# Side-chain recognition between a minibinder and a carboxyltransferase domain

The binder covers a surface of strands and loops on a carboxyltransferase domain-containing protein from Gammaproteobacteria. The strands present small and branched aliphatic side chains among polar ones, while the loops carry aromatic rings, prolines and several charged groups.

Target sequence: MSQPQPRIEVAAIDSFVLRLFERIDEANMPWLLAAEENLRAAFGAALLDLVPSYTTLLLQYDLLQLDPGEARARIAAALSDLRPKRQDGGRLHILPTWYDPRVGPDLAPLARRKQLGVAELIRRHSQREYRVFALGFSPGFAFMGLVEEALAAPRLATPRQRIAAGSVGIAERQTAVYPQASPGGWNLLGRCPVRLFDLTLDGYSLLRAGDRVRFEPIGHAEFVRLGGDDTPLEVQA

The minibinder has 74 residues and meets this surface with its first and fourth helices, an intervening loop and its C-terminal tail.

Starting sequence: GGEDLTPAERYYAAHEILKPPRDIEDLRARVKLFVEVFPEYAIFTLSEIDKMTYEELDGYFYYFMNEFGLREFE

Predicted starting complex, target first:
């Protein structure tokens, strides 16, 4: 894995975009985690926000404590001898998933667009191991990737007004499970009965950055046995 | 609308609006403000937002948190 050559891009008078990589790649995560850790240490109380993404980090700092030149110097120092954060395997989570048109309305349409049978789409999505990324504004929403490029799909042009908790979806090359009901534009394939957001968990999420995830296809009866809500999407809306 | 803001203004506005609300009426006000500032995230009208339950408001607020920064980095 190539060591990144960070570029500092001005986003605002108090904000920089720190571009570590040009392409989305799961191998980027050890570097992004290391950068996040170093930047938080380097800025301390002067850090207003740090928003990691697939190839970048958005950093906002307190202009009352640092001028832009000082901020740039701290960034340069924090990133000058970056070492990838060791990933000692991360926990593996097996997420049971009911792939069915009643709860995954985009399953058949996506398979058709990709010129795949539904069973093959399910096989490819479920047999791949994903990594959980650390992403900014919604730390409780575990973005996982990368979805096989052949399965990648843009968000829906018009987001659905209500997506049920547990919904399993794809957007671009990422996959996720919705931890709660919300609007959303991801392509929905199925539903997972496991509670991923819980106030009793550290960080309120079962899945943590660096963890590994595999989806396990299950039938309707097993989904219900595990406590899943089998109400079809948009029937009760 | 929101497309007239500079990148810094957009980031700052989103960050301020998405701070934890004090109560349901503050949450409703923040949801309304977010879609006024960022109309590309409007799914519901302001009139529909006026009628939302706490659960619906919380879900929509969560949608903003999910979608805002992510779309700009894809």
């Amino acid at each position: 894995m190539s060591q990144p050559q960070p570029r500092i891009e001005v986003a605002a008078i108090d904000s920089f975009v720190l571009r570590l990589f040009e392409r989305i790649d799961e191998a980027n995560m050890p570097w992004l985690l290391a950068a996040e850790e170093n930047l938080r240490a380097a800025f301390g109380a002067a850090l207003l926000d740090l928003v990691p993404s697939y190839t970048t980090l958005l950093l906002q700092y307190d202009l009352l404590q640092l001028d832009p030149g000082e901020a740039r110097a701290r960034i340069a120092a924090a990133l000058s001898d970056l070492r990838p954060k060791r990933q000692d395997g991360g926990r593996l989570h097996i997420l049971p998933t009911w792939y069915d048109p009643r709860v995954g309305p985009d399953l058949a349409p996506l398979a058709r667009r990709k010129q795949l049978g539904v069973a093959e789409l399910i096989r490819r999505h479920s047999q791949r191991e994903y990594r959980v990324f650390a992403l900014g504004f919604s730390p409780g929403f575990a973005f996982m990737g990368l979805v096989e490029e052949a399965l990648a799909a843009p968000r829906l042009a018009t987001p659905r007004q209500r997506i049920a908790a547990g919904s399993v979806g794809i957007a671009e090359r990422q996959t996720a499970v919705y931890p709660q009901a919300s609007p959303g534009g991801w392509n929905l394939l199925g539903r997972c009965p496991v509670r991923l957001f819980d106030l009793t968990l550290d960080g309120y999420s079962l899945l943590r950055a660096g963890d590994r995830v595999r989806f396990e296809p299950i039938g309707h009866a097993e989904f219900v046995r595990l406590g899943g809500d089998d109400t079809p999407l948009e029937v009760q809306a | 609308g929101g497309e007239d803001l500079t990148p810094a203004e957009r980031y700052y506005a989103a960050h301020e609006i998405l701070k934890p609300p004090r109560d349901i009426e503050d949450l409703r006000a923040r949801v309304k403000l977010f879609v006024e500032v960022f109309p590309e995230y409007a799914i519901f009208t302001l009139s529909e937002i006026d009628k939302m339950t706490y659960e619906e408001l919380d879900g929509y607020f969560y949608y903003f948190m999910n979608e805002f920064g992510l779309r700009e980095f894809e």

All structures and outcomes described here are computed rather than measured, and real binding may differ. Each candidate is compared with the parent sequence, the best design up to that point. Target residues are identified as such, and all others belong to the binder.

## Tyr11 to Ile

The binder bearing Tyr11 to Ile is predicted to outperform the starting sequence. In helix 1, tyrosine lies against target Val51, Leu58 and Phe137, whereas isoleucine meets target Val17 and Leu58. Contacts also shift at a distance: Phe73 leaves target Thr56 for target Val51 and Ser53, and Glu74 loses its salt bridge to target Arg155. The smaller side chain may suit the aliphatic strands while leaving room for the tail. Ile11 is carried forward.

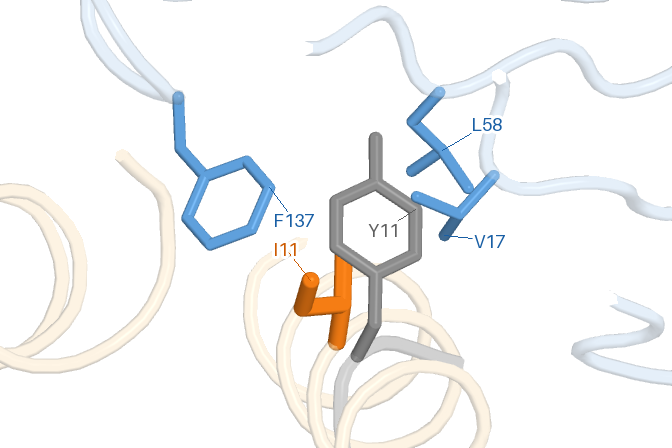
Tyr11 to Ile, with the old binder laid onto the new pose, showing the old side chain in gray, the new in orange, and target Val17, Leu58 and Phe137 in blue. Dashes in these pictures mark polar contacts in a single prediction; the description keeps to bonds found in a majority of the models.

## Glu67 to Lys

The Glu67 to Lys variant is expected to bind far more weakly than the parent sequence. Glu67, in helix 4, forms a salt bridge with target Arg155, and with lysine the binder cannot be placed reliably. Replacing an ion pair with two positive charges is a plausible cause. Glu67 stays.

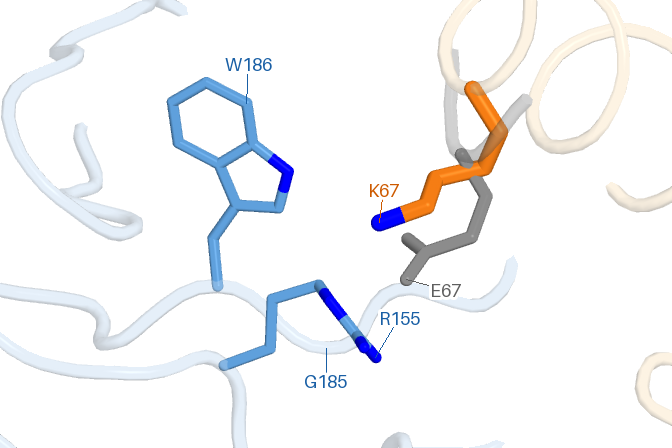
Glu67 to Lys, overlaid on the parent pose beside target Arg155, Gly185 and Trp186.

## Ile43 to Met

The expectation is that Ile43 to Met leaves binding essentially unchanged. This loop residue rests on target Pro159 and Pro183, and methionine keeps both while reaching target Gln161. Either nonpolar side chain appears adequate against the proline rings, and the change is not adopted.

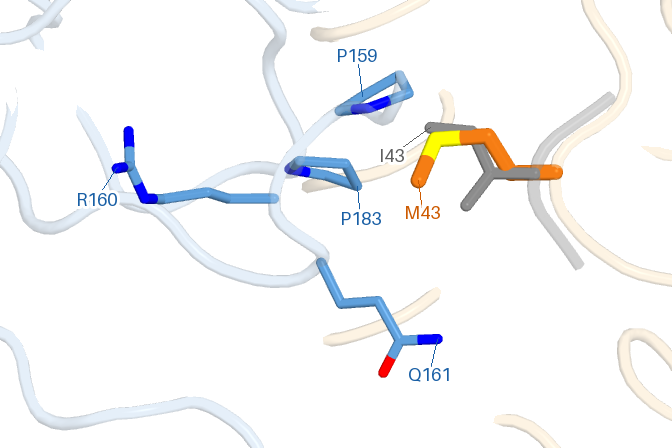
Ile43 to Met, with target Pro159, Gln161 and Pro183.

## Met65 to Glu

In the model, the candidate carrying Met65 to Glu underperforms the parent sequence. Both side chains extend from helix 4 to target Phe137 and Ser138, so the difference probably lies in chemistry. Methionine suits an aromatic neighbor, whereas a carboxylate pays for being shielded from water. A regained hydrogen bond from Glu67 to target Trp186 does not compensate, and Met65 is retained.

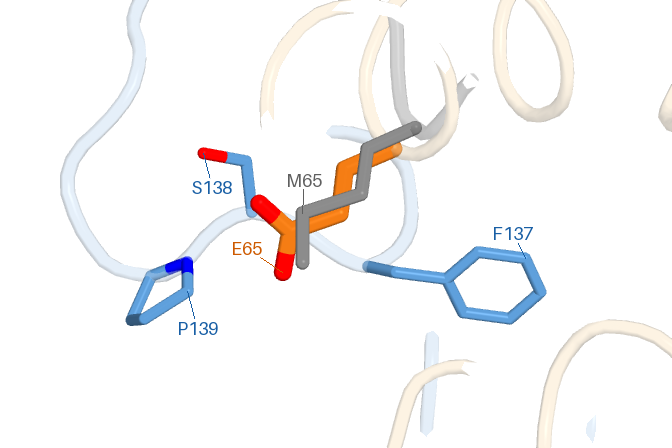
Met65 to Glu, with target Phe137, Ser138 and Pro139.

## Leu70 to Ile and Phe73 to Met

Weaker binding is predicted for Leu70 to Ile combined with Phe73 to Met. In helix 4, position 70 keeps target Trp186 but exchanges target Arg155 for Phe143. In the tail, methionine preserves most of the ring's contacts but loses target Leu58, and neighboring Glu74 loses its backbone pairing with target Tyr54 and Thr55. The tail may be less well seated, although neither change can be blamed alone. Both are dropped.

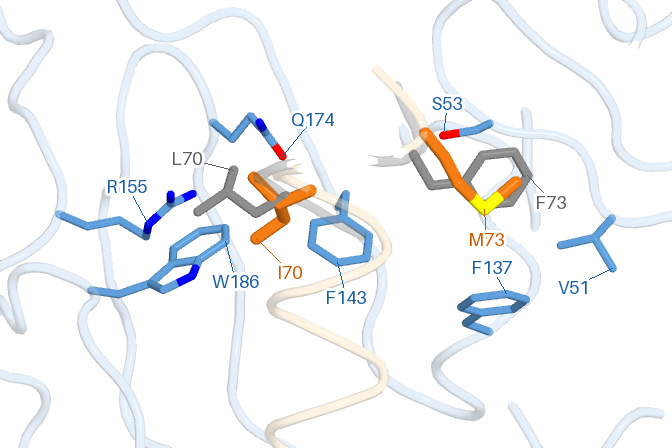
Leu70 to Ile and Phe73 to Met, with target Val51, Ser53, Phe137, Phe143, Arg155 and Trp186.

## Glu74 to Gln

Glu74 to Gln is expected to strengthen binding. The terminal residue keeps its backbone pairing with target Tyr54 and Thr55, and now leans on that tyrosine in place of contacts with target Ile24 and Ser53. This exchange does not clearly explain the gain, though a neutral amide may be easier than a carboxylate to hold against the surface. Gln74 joins the parent sequence.

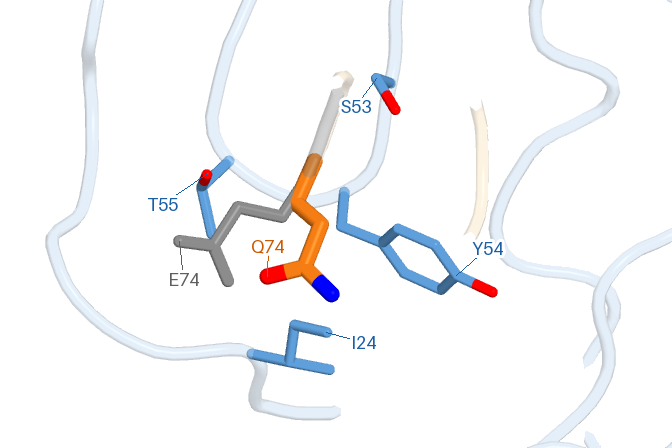
Glu74 to Gln, with target Ile24, Ser53, Tyr54 and Thr55.

## Asp58 to Leu

The binder with Asp58 to Leu is computed to perform like the parent sequence. The aspartate, in helix 4, hydrogen-bonds to target Gln180, which leucine only grazes. The bond seems to contribute little, as is common where water can replace either partner. Asp58 remains.

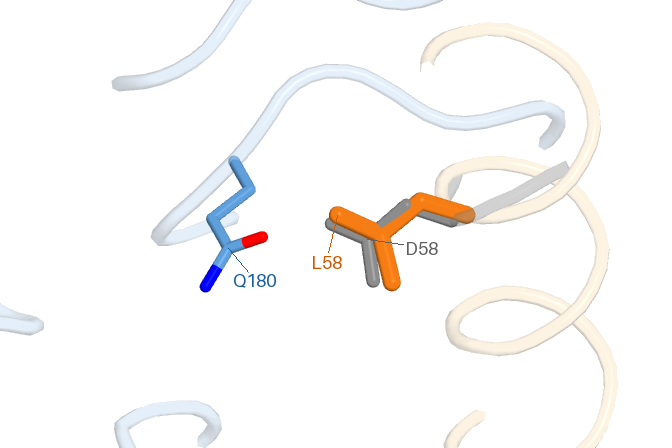
Asp58 to Leu, beside target Gln180.

## Glu67 to Trp

The Glu67 to Trp variant is predicted to show much weaker binding. Tryptophan cannot form the salt bridge to target Arg155, and no dependable bound arrangement emerges. Since a neutral ring and a positive lysine both fare badly, loss of the carboxylate is the simplest shared explanation. The change is rejected.

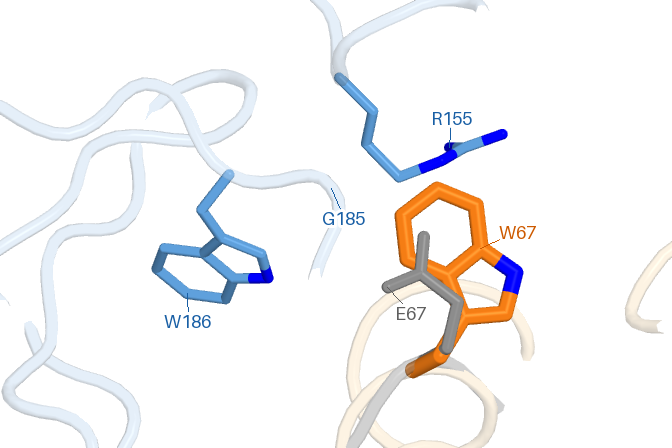
Glu67 to Trp, overlaid on the parent pose beside target Arg155, Gly185 and Trp186.

## Ala14 to Asp and Glu55 to Trp

The prediction is that Ala14 to Asp with Glu55 to Trp greatly weakens binding. In the parent sequence, Ala14 of helix 1 touches target Phe137, and Glu55 of helix 4 forms a salt bridge with target Arg162. The candidate has no well-defined position on the target. A charge beside the ring, the lost ion pair or both could be responsible, and neither change is kept.

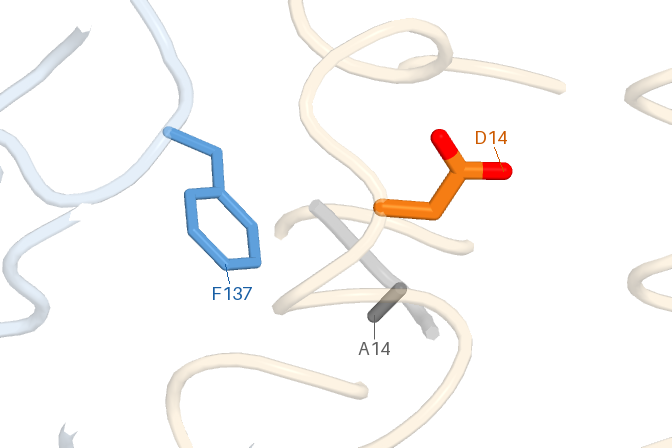
Ala14 to Asp, overlaid on the parent pose beside target Phe137.

## Ile43 to Val

The candidate bearing Ile43 to Val is predicted to match the parent sequence. The shorter side chain loses target Pro159 but still reaches target Pro183. Together with the methionine result, this suggests that the loop accepts nonpolar residues of several sizes. Ile43 stays.

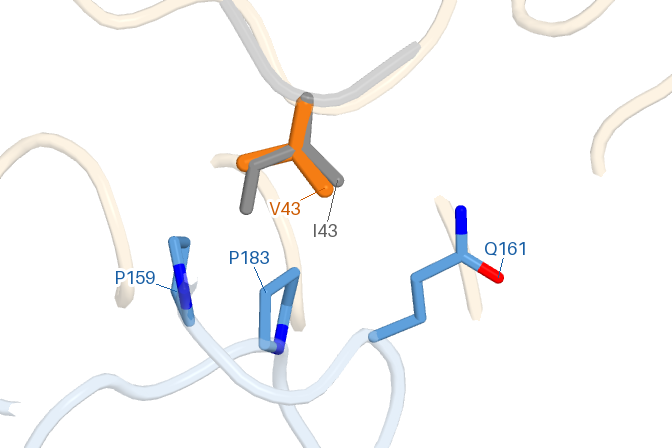
Ile43 to Val, with target Pro159, Gln161 and Pro183.

## Glu67 to Lys and Arg71 to Trp

Far weaker binding is expected when Glu67 to Lys accompanies Arg71 to Trp. Arg71, a turn beyond Glu67, lies close to target Arg155, so replacing it might relieve repulsion. The salt bridge is removed as well, however, and the binder's placement becomes uncertain. Lys67 was already damaging alone, so the result shows only that Trp71 does not rescue it. Both changes are discarded.

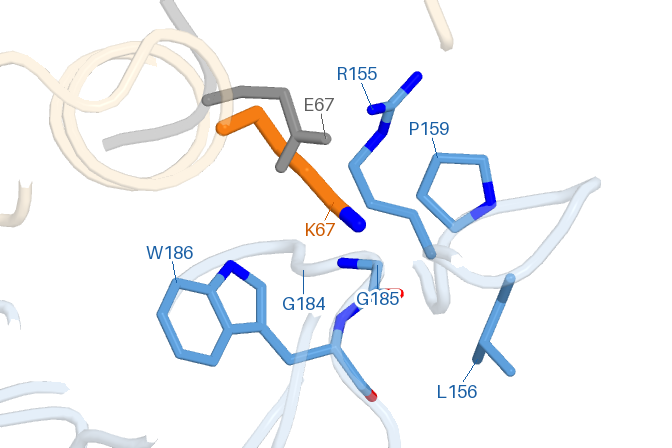
Glu67 to Lys in the double variant, overlaid on the parent pose near target Arg155, Pro159 and Trp186.

## Ile43 to Val and Asn66 to Pro

The model suggests that Ile43 to Val with Asn66 to Pro sharply weakens binding. In the parent sequence, Ile43 meets target Pro159 and Pro183 and Asn66 meets target Phe141, but the candidate yields no trustworthy complex. Valine alone was tolerated, which points to the proline. Lacking a backbone amide hydrogen, it probably distorts helix 4. Neither change is retained.

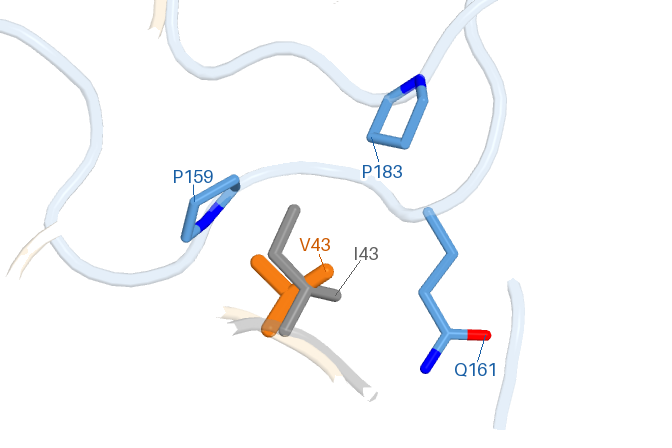
Ile43 to Val in the double variant, overlaid on the parent pose near target Pro159, Gln161 and Pro183.

## Phe44 to His and Tyr60 to Asp

The binder carrying Phe44 to His and Tyr60 to Asp performs about as well as the parent sequence in the model. The loop contact from position 44 to target Gln161 becomes marginal, while position 60 of helix 4 only skims target Pro183 before and after. Elsewhere, backbone hydrogen bonds to target Ser138 appear as Leu18 leaves target Phe137. Both rings seem peripheral, although gains and losses could cancel. The parent sequence stands.

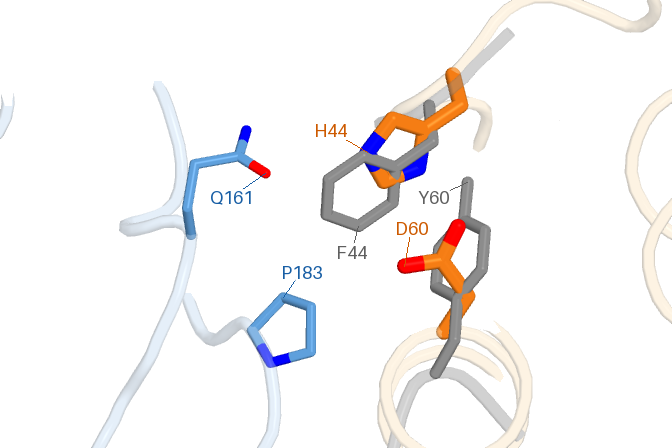
Phe44 to His and Tyr60 to Asp, with target Gln161 and Pro183.

## Glu9 to Ile

The Glu9 to Ile variant is predicted to bind much more weakly. Glutamate rests against target Ala11, whereas isoleucine finds no consistent partner. Along helix 1, Ala8 loses target Val17, Tyr12 loses target Ser15, and His15 loses its hydrogen bond to target Asp49. The local contact hardly explains so large an effect, which may reflect a shift of the helix. Glu9 is kept.

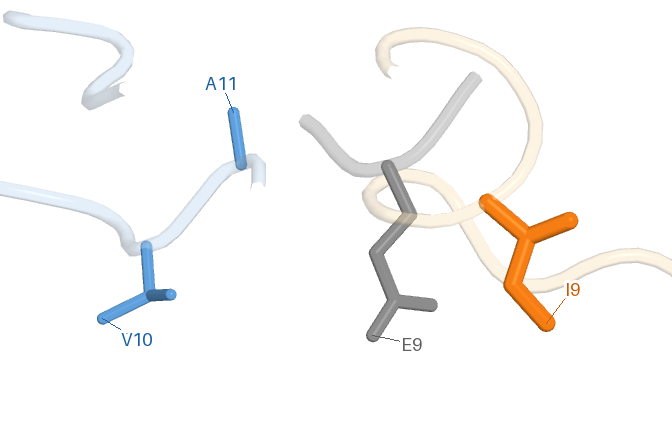
Glu9 to Ile, with target Val10 and Ala11.

## Tyr62 to Leu and Asn66 to Ile

Together, Tyr62 to Leu and Asn66 to Ile are expected to strengthen binding. Leucine keeps target Pro179 and Gln180 but gives up target Ser138 and Phe141, including a hydrogen bond to the latter's backbone. One turn along helix 4, isoleucine adds target Tyr178 and Trp186 to the asparagine's contact with target Phe141, and Glu67 regains its hydrogen bond to target Trp186. An aliphatic group plausibly suits this aromatic cluster better than an amide, but the credit belongs to the pair. Both are carried forward.

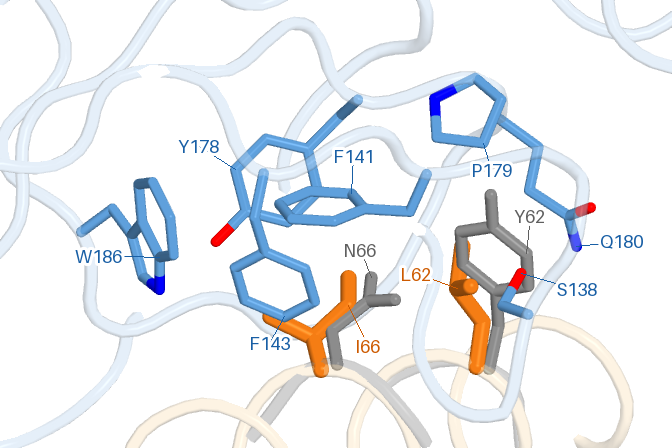
Tyr62 to Leu and Asn66 to Ile, with target Phe141, Tyr178, Pro179, Gln180 and Trp186.

## His15 to Phe

The candidate with His15 to Phe is computed to perform like the new parent sequence. Both rings reach from helix 1 to target Asp49, Leu58 and Phe137. Phenylalanine forfeits the hydrogen bond to that aspartate and adds target Val51, so nonpolar contact may offset the polar loss. His15 remains.

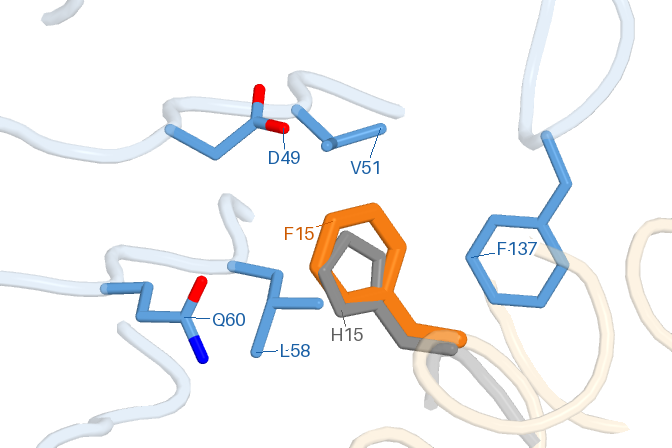
His15 to Phe, with target Asp49, Val51, Leu58 and Phe137.

## Ala14 to Asp

Ala14 to Asp on its own is predicted to give far weaker binding. The alanine methyl sits against target Phe137, but aspartate holds no lasting contact. His15 also leaves that ring, and Glu16 and Lys19 lose their hydrogen bonds to target Gln60. A larger, charged group probably cannot settle against the aromatic surface. This could account for the earlier result with Glu55 to Trp, whose own effect remains unknown. Ala14 stays.

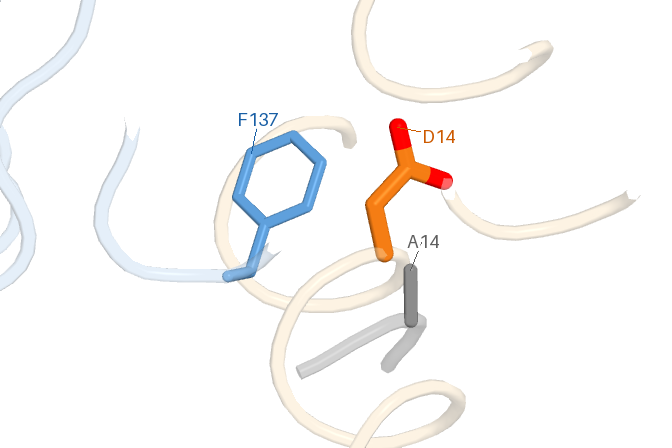
Ala14 to Asp, beside target Phe137.

## Asp58 to Glu and Ile66 to Val

The expectation is that Asp58 to Glu with Ile66 to Val leaves binding much the same. Glutamate merely brushes target Gln180, losing the hydrogen bond as leucine did. Valine no longer reaches target Tyr178 but keeps target Phe141 and Trp186, which may be enough to seat this part of helix 4. Neither change is adopted.

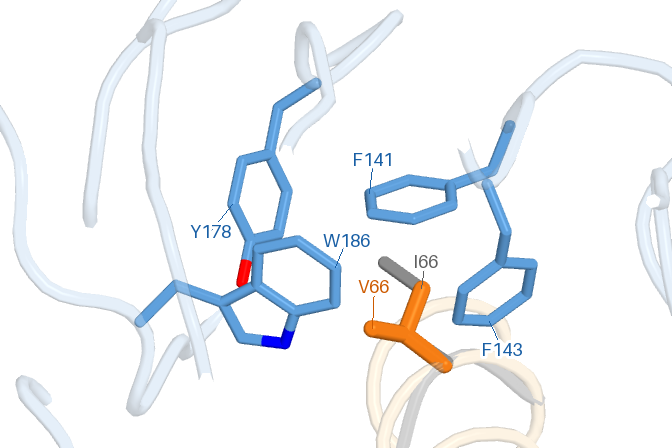
Ile66 to Val, with target Phe141, Phe143, Tyr178 and Trp186.

## The resulting design

The best design combines Tyr11 to Ile, Tyr62 to Leu, Asn66 to Ile and Glu74 to Gln. It is predicted to bind far better than the starting sequence, and its interface is modelled with confidence.

Final sequence: GGEDLTPAERIYAAHEILKPPRDIEDLRARVKLFVEVFPEYAIFTLSEIDKMTYEELDGYFLYFMIEFGLREFQ

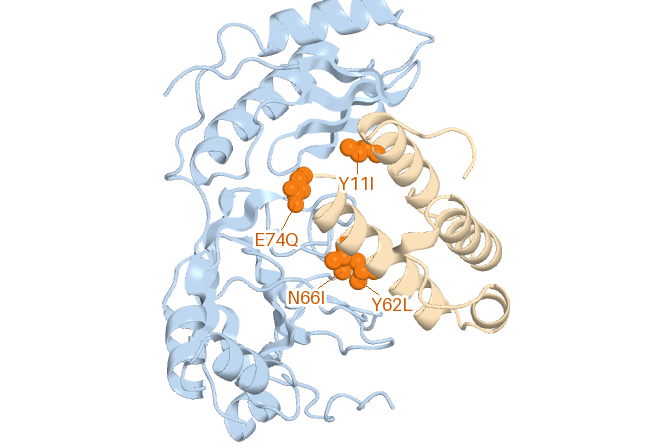
The whole final complex, with the target in pale blue, the binder in pale orange and the side chains that differ from the start as orange spheres.

## What the target asks of a binder

On helix 1, the predictions favor isoleucine over tyrosine at position 11, against target Val17 and Leu58, and a small nonpolar residue at 14, against target Phe137. Glutamate is strongly preferred to isoleucine at 9, for reasons that are less clear, while 15 accepts histidine or phenylalanine.

On helix 4, they favor a carboxylate at 67 to pair with target Arg155, nonpolar methionine at 65 beside target Phe137, and an aliphatic pair at 62 and 66, the latter facing target Phe141 and Trp186. Leu70 and Phe73 are best kept together, followed by a neutral Gln74 whose backbone pairs with target Tyr54 and Thr55. Positions 43, 44, 58 and 60 tolerate the replacements examined, without evident gain.

The predictions weigh against negative charge beside target Phe137, loss of the acidic partner for target Arg155, and proline within helix 4.